Designing a nanobody against a PadR family regulator

Our target is a PadR family transcriptional regulator from Alteromonadaceae, or possibly one domain of it. The site is a mostly helical surface where hydrophobic side chains lie beside acidic ones.

Here is the target: MISKELNAAISNMLVLAVLRKGPSYGYDIQRRIKMQSDGILDWTEGMLYPVLHRLEKNGFVEARWGEAETGRKRKYYHLLPAGEQHLGEAIDAWYTVSDVLINLTEGE

And here is our starting binder, a nanobody: QVQLVESGGGLVQAEGSLRLSCLVSGDTSNVLFIGWYRQAPGKQREFVARIILLDYISYADSVRGRFTISKDNSKKTLYLQMGSLQPEDTAVYYCRLRSLRSYWGQGTQVTVSS

A model of the two together, with the target as the first chain:
């Protein structure tokens, strides 16, 4: 299980990474994160939608109405340039921490 | 196992330019990042630039706007284009590849004269 604290810390980055591959809607974002984590990251709507709202408020994504493959109208989220920049900074920070952790535990 | 070989260092006048190359050979699966570091005499080795996941790039503040990191996957080569060089840029420049292990090249000397 991944702690609440770690989930909160990575949530923006994971959602932005999904949207970097193309626009998507809440259920699909949820599904992709679950699949890519082999079920370990099984987010609820109550966990995901506050993240999407915050990302939209901060100007990292924007929502547009569109039609899913089922024909149902859905709110699609699109990655904005500020969101792409934020994702890059988050990935860089993550790799900085990972490098430190590996150095501290490598070969000892 | 990975091997890194730097080249392109030399003596250059202040405000000049140099392009460093790093030839990468061996197993490059599971790479976290690849980049450049430098060490001036009597100083600790410091970060210069790196390429990370999704080809995002990070620079040290001291080189931002003057140096450009790039790669050519077909040639398995990492580059550092250095412009507006100053005497303070004088150092041995190292190529580094981070996977579960850290691989370093032998270094290439860059000397900037005033």
């Amino acid at each position: 299980m991944i702690s609440k604290e770690l989930n909160a810390a990575i949530s923006n980055m994971l959602v932005l990474a999904v949207l970097r591959k193309g626009p998507s809607y809440g259920y699909d974002i949820q599904r992709r994160i679950k699949m890519q984590s082999d079920g370990i990251l099984d987010w609820t709507e109550g966990m995901l939608y506050p993240v999407l709202h915050r990302l939209e408020k901060n100007g990292f994504v924007e929502a547009r109405w569109g039609e899913a493959e089922t024909g149902r109208k859905r709110k699609y989220y699109h990655l904005l340039p500020a969101g792409e920049q934020h994702l890059g900074e988050a990935i860089d920070a993550w790799y900085t921490v990972s490098d430190v952790l590996i150095n501290l535990t490598e070969g000892e | 196992q990975v091997q890194l070989v730097e080249s392109g260092g030399g003596l250059v006048q202040a405000e000049g330019s140099l392009r460093l190359s790093c030839l990468v050979s061996g197993d490059t699966s599971n790479v976290l990042f690849i980049g450049w570091y430098r060490q001036a005499p009597g100083k600790q080795r410091e970060f210069v630039a790196r390429i990370i996941l999704l080809d995002y790039i990070s620079y040290a503040d001291s080189v931002r706007g003057r140096f450009t990191i790039s790669k050519d996957n077909s040639k398995k080569t990492l580059y550092l284009q250095m412009g507006s060089l100053q005497p303070e840029d004088t150092a041995v420049y190292y190529c580094r590849l981070r996977s579960l292990r850290s691989y370093w090249g032998q270094g290439t000397q860059v000397t900037v004269s005033s």

We number each chain sequentially, without an antibody scheme. All structures and outcomes here come from computation, not from experiment.

At the start, the binder's CDR1 lays L32 and F33 against target Y95 and D99. CDR2 covers target I91 and its surroundings, with binder R50 forming a salt bridge to target D92. From CDR3, R96 and R98 both pair with target D99. Each step alters the best design so far, which we call the reference.

When you put F33→Y, R50→Q and R98→V into the binder, predicted affinity falls. The variant cannot be placed reliably on the target. Losing the arginines that pair with target D92 and D99 is a plausible cause, though we cannot separate the three substitutions.

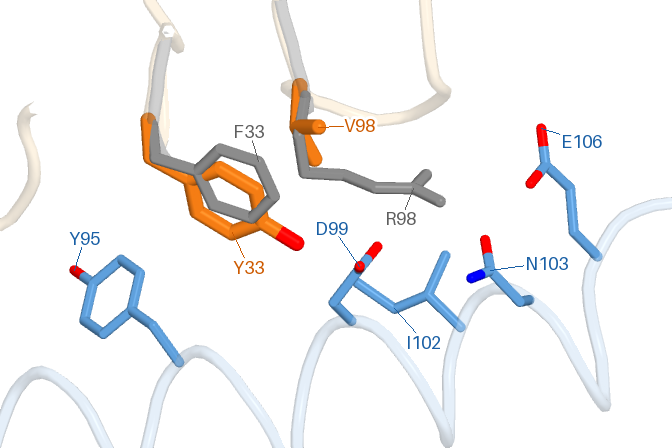
R98→V and F33→Y on the earlier pose, with old side chains gray, new ones orange, and target residues including D99, I102 and N103 blue. The close-ups each come from a single predicted structure, whose polar contacts are dashed; a bond that most other predictions lack is treated as absent in the text.

Carrying L32→K, F33→W and S99→D, the modelled complex appears less stable than the reference. Its geometry is uncertain, but a charge replaces the leucine that lay against target Y95, and CDR3 brings an acid toward an already acidic surface.

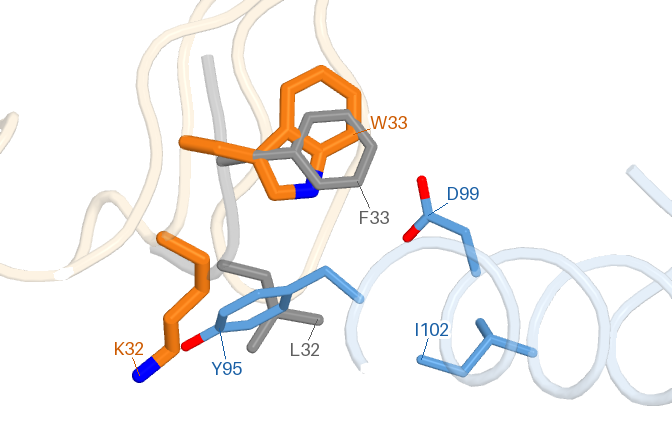
F33→W and L32→K beside target Y95, D99 and I102.

The combination of F33→Y, Y56→Q and R96→A is expected to weaken binding. No dependable arrangement emerges. The binder gives up a salt bridge to target D99 and a ring that covered target G88 and I91, and either could matter.

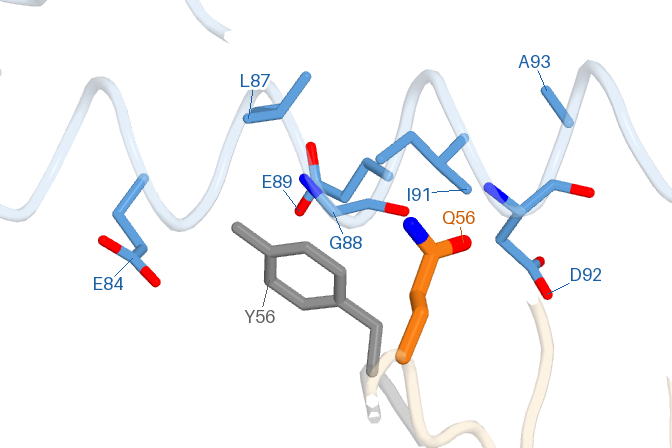
Y56→Q on the earlier pose, near target E84, G88 and I91.

As far as predicted binding goes, L32→W with Y56→F and I57→K is beneficial, and this becomes the reference. Where leucine met only target Y95, the broader W32 also reaches S98 and I102. Binder F56 loses the tyrosine's hydrogen bonds to target E84 but still rests on E84 and G88, while position 57 makes no lasting contact before or after. Tryptophan's wider coverage is a tempting explanation, but this step does not isolate it.

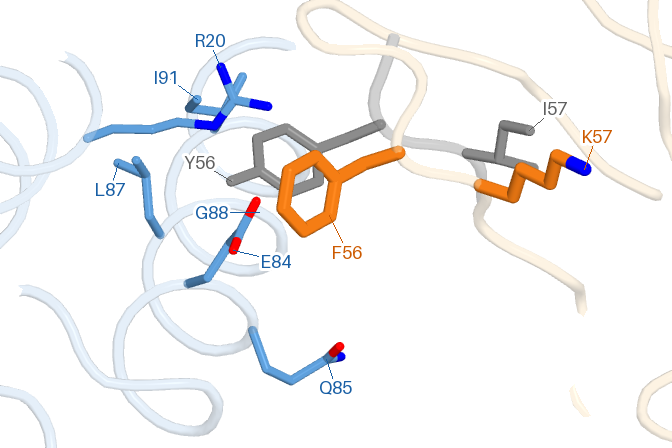
Y56→F and I57→K, with target E84, L87, G88 and I91.

Making W32→L, I52→A and F56→Y likely disfavors complex formation, and strongly. Two of these restore starting residues, while alanine shortens a side chain that leaned on target I91 and D92. Lost packing may be responsible, although we have no trustworthy structure to check.

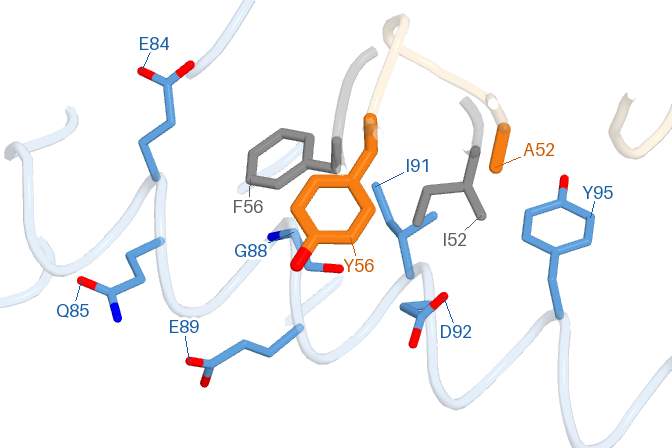
F56→Y and I52→A near target E84, G88, I91 and D92.

With F56→L alone, the binder's predicted affinity falls. Its placement is unresolved, but leucine is hydrophobic too, so the flat ring probably suits the helix surface at target E84 and G88, where glycine leaves the backbone exposed.

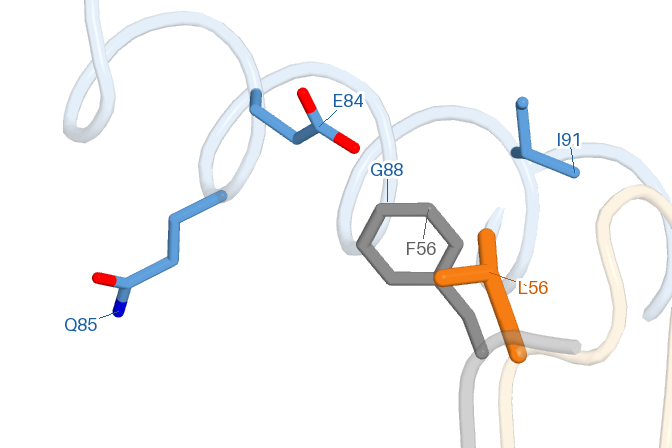
F56→L beside target E84, Q85, G88 and I91.

When you put in F33→V, L53→G and R98→S, computed affinity drops sharply, and no clear binding mode remains. In the reference, binder F33 touches target Y95 and D99, and R98 bridges to target D99 and E108. Smaller residues would struggle to reach these partners, and glycine may loosen CDR2.

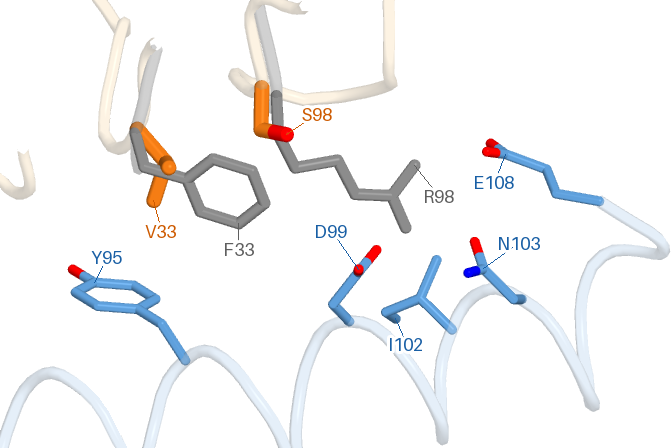
R98→S and F33→V on the earlier pose, with target Y95, D99 and E108.

Carrying F33→H, I52→N and R96→Y, the modelled complex appears far less stable than the reference. We cannot trust its geometry, but two hydrophobic residues facing target I91 and Y95 turn polar, and a charge partner for target D99 disappears.

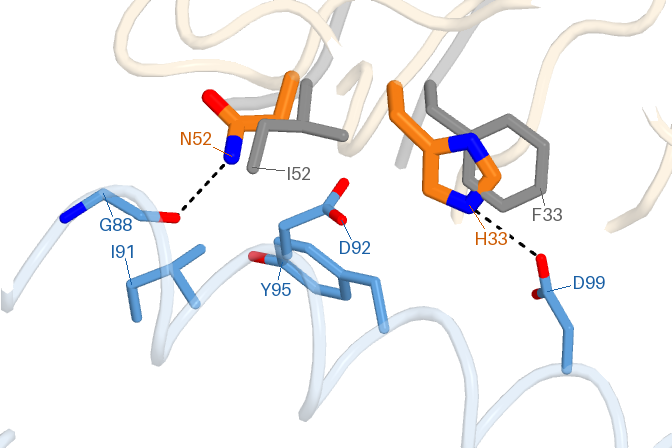
I52→N and F33→H near target I91, D92, Y95 and D99.

S102→N is expected to leave binding about as it is. This CDR3 serine only grazed target E108; asparagine settles against it, and binder F56 picks up target R20. The added contacts bring no clear benefit, so we keep serine.

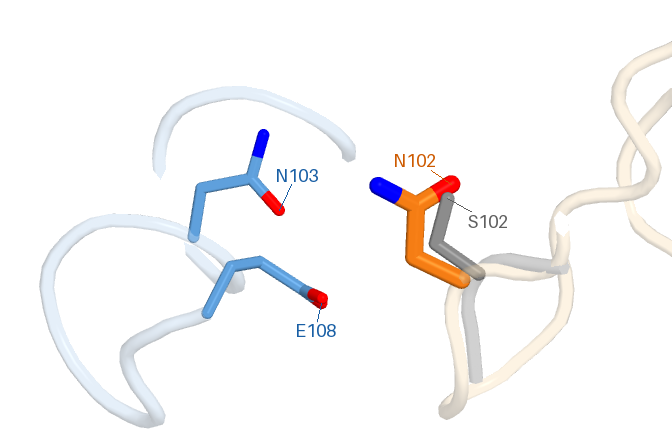
S102→N with target N103 and E108.

For predicted binding, W32→M with F56→T and S58→N is highly detrimental. The aromatic rings over target Y95 and G88 both go, along with the serine that hydrogen-bonds to target D92. Without a credible bound structure, we cannot say what the replacements do.

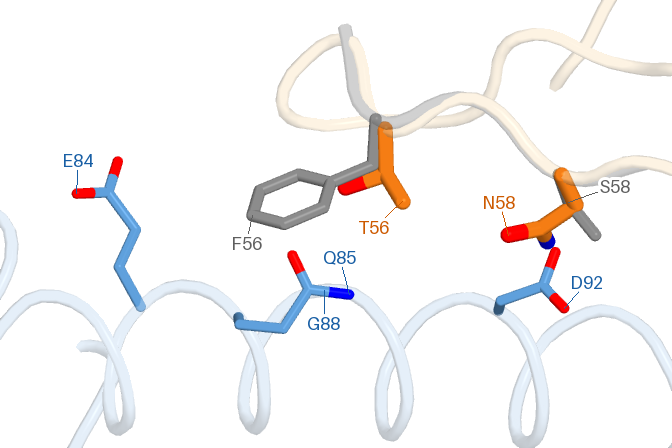
F56→T and S58→N on the earlier pose, near target E84, G88 and D92.

The pair L53→P and L54→F likely favors complex formation, and we carry both forward. In CDR2, L53 only brushed target I91 and Y95, whereas proline sits against them. Binder L54 met just target R20, but phenylalanine also reaches A17, K21, L87 and I91. The ring seems to fill a space between helices, and proline may steady the loop, though their separate shares are unknown.

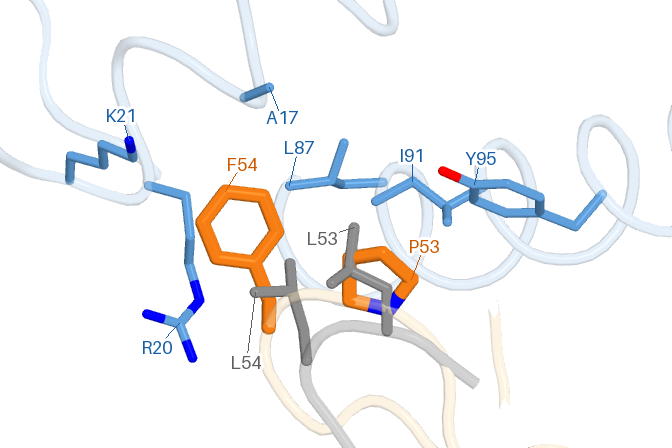
L54→F and L53→P among target A17, R20, K21, L87, I91 and Y95.

With I52→L, the binder's predicted affinity rises, giving us a new reference. Leucine keeps the contacts with target I91 and D92 and adds Y95. The two side chains are the same size, so the gain probably comes from shape, with the branch moved one carbon farther from the backbone.

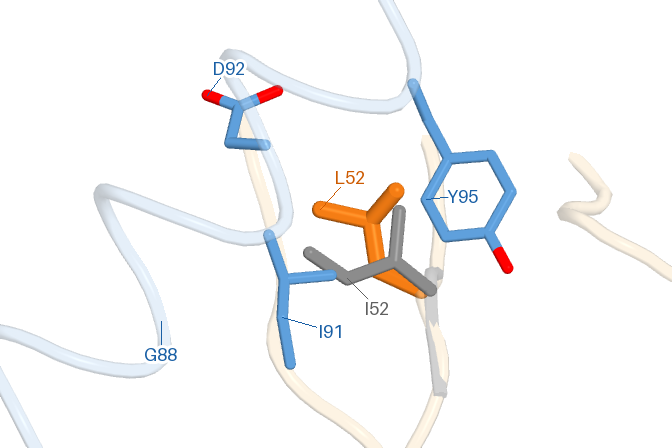
I52→L beside target I91, D92 and Y95.

When you put L52→N into the binder, predicted affinity falls steeply. Asparagine hydrogen-bonds to the backbone of target G88 but abandons leucine's packing. Binder F56 gains target E89 and D92, yet P53 loses target Y95, and F54 loses target A17 and K21. The new contacts apparently cannot make up for a disturbed hydrophobic cluster.

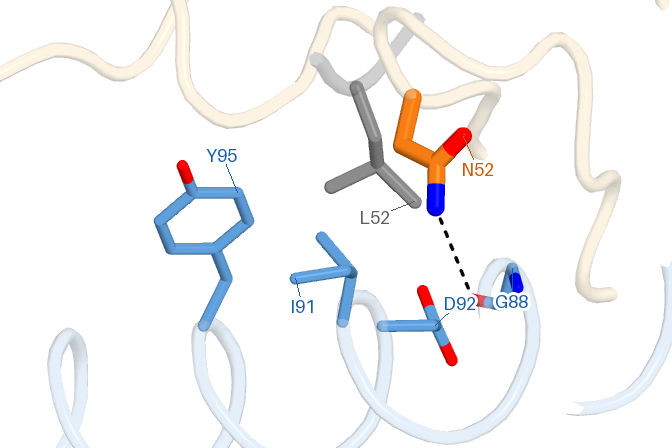
L52→N with target G88, I91, D92 and Y95.

Carrying L52→V, the modelled complex appears less stable than the reference. Valine still touches target I91 and D92 but, like isoleucine, misses Y95. Binder F54 also loses target A17 and K21, and F56 loses target L87, suggesting that position 52 helps seat the whole loop.

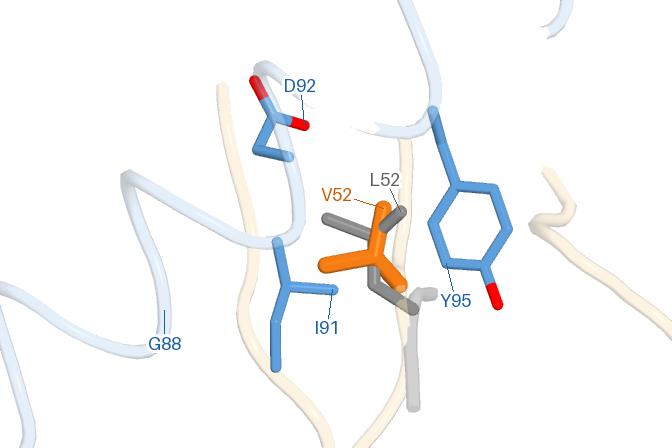
L52→V near target I91, D92 and Y95.

R50→P together with L52→I is expected to weaken binding greatly, and the binder finds no convincing position. We have already seen isoleucine trail leucine. Proline probably adds to the cost, since it cannot reproduce arginine's salt bridge to target D92 or its hydrogen bond to T96.

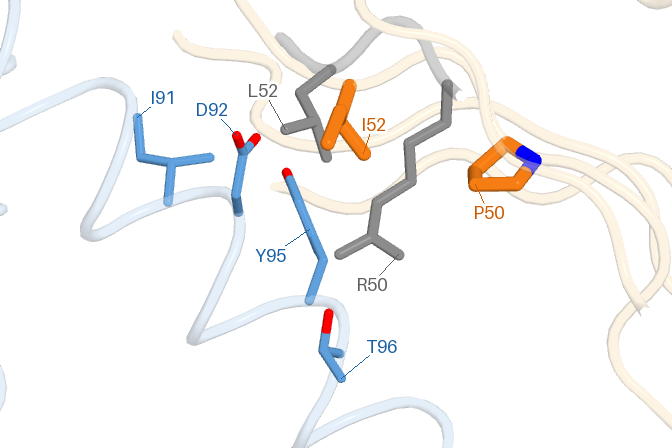
L52→I and R50→P beside target I91, D92, Y95 and T96.

As far as computed binding goes, F56→Y with S58→I and R98→K is strongly detrimental. Isoleucine cannot keep serine's hydrogen bond to target D92, and lysine, though still positive, may not span target D99, N103 and E108 as arginine does. The structure is too uncertain to weigh these against tyrosine's added hydroxyl.

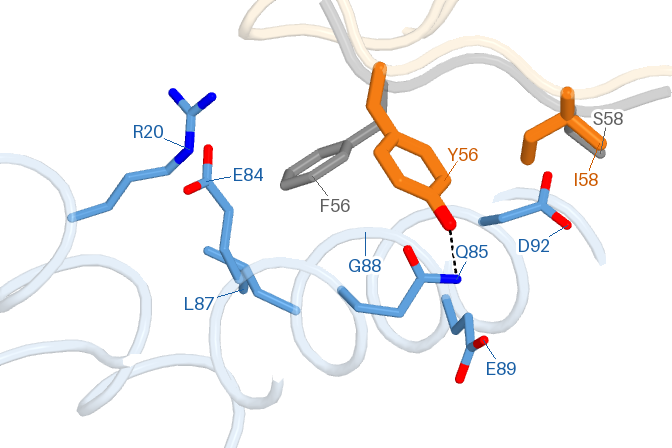
F56→Y and S58→I near target E84, L87, G88 and D92.

F56→V likely disfavors complex formation. The ring now spreads across target E84, L87, G88 and I91, and valine retains only G88. As with leucine earlier, a smaller aliphatic side chain seems unable to cover this patch.

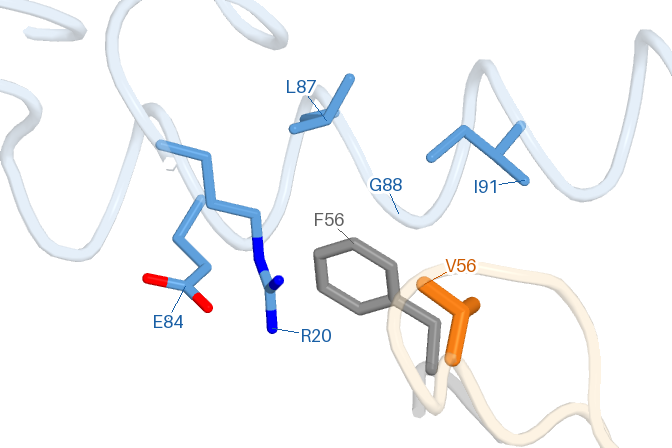
F56→V with target E84, L87, G88 and I91.

With R50→N and S102→D, predicted affinity falls a long way, and the reference stands. The bound arrangement is unclear, but the binder loses a positive charge at target D92 and gains a negative one near target E108, both plausibly unwelcome.

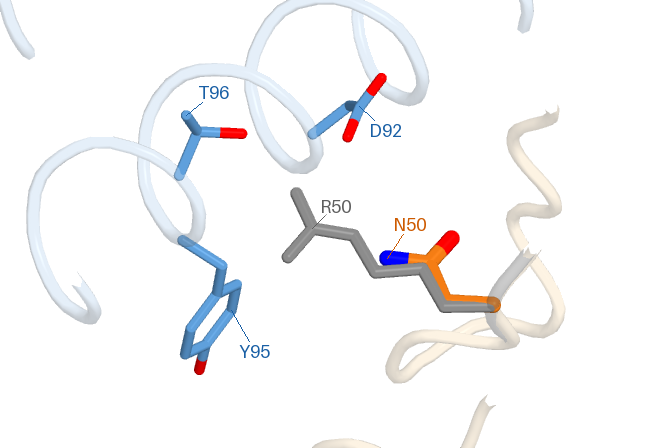
R50→N on the earlier pose, beside target D92, Y95 and T96.

Our best design therefore carries L32→W, I52→L, L53→P, L54→F, Y56→F and I57→K. It is predicted to bind far better than the start, with moderate confidence in the modelled interface.

Here is its sequence: QVQLVESGGGLVQAEGSLRLSCLVSGDTSNVWFIGWYRQAPGKQREFVARILPFDFKSYADSVRGRFTISKDNSKKTLYLQMGSLQPEDTAVYYCRLRSLRSYWGQGTQVTVSS

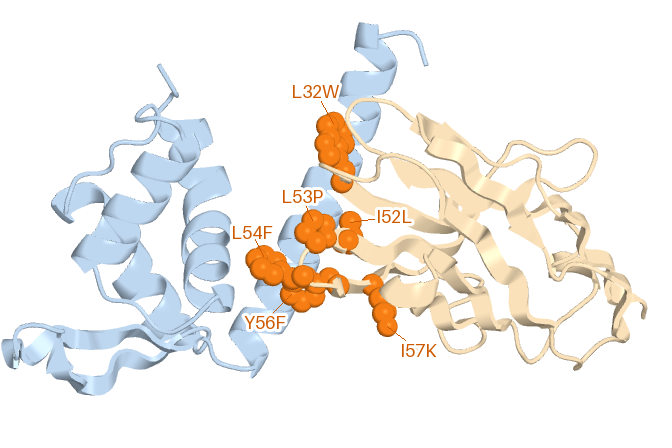
The whole final complex, with the target pale blue, the binder pale orange, and side chains that differ from the start as orange spheres.

So what does this target want? The predictions favor a closely fitted hydrophobic CDR2 around target I91 and Y95. Single substitutions give the clearest evidence: leucine at binder position 52 outperforms isoleucine, valine and especially asparagine, and phenylalanine at 56 outperforms leucine and valine. Binder P53, F54 reaching toward target A17 and K21, and W32 lying over target Y95, S98 and I102 are also favored, though each arrived with other substitutions. Binder K57 comes along without a steady contact.

Beside that packing, the predictions favor keeping partners for the target's acids: binder R50 and S58 for target D92, R96 and R98 for target D99, and R98 again for target E108. Those residues, like binder F33, were only changed in combinations, all of which fared worse, so their individual weights remain uncertain. On this evidence, avoid removing the arginines, bringing acids toward the site, or making the hydrophobic contacts smaller or more polar.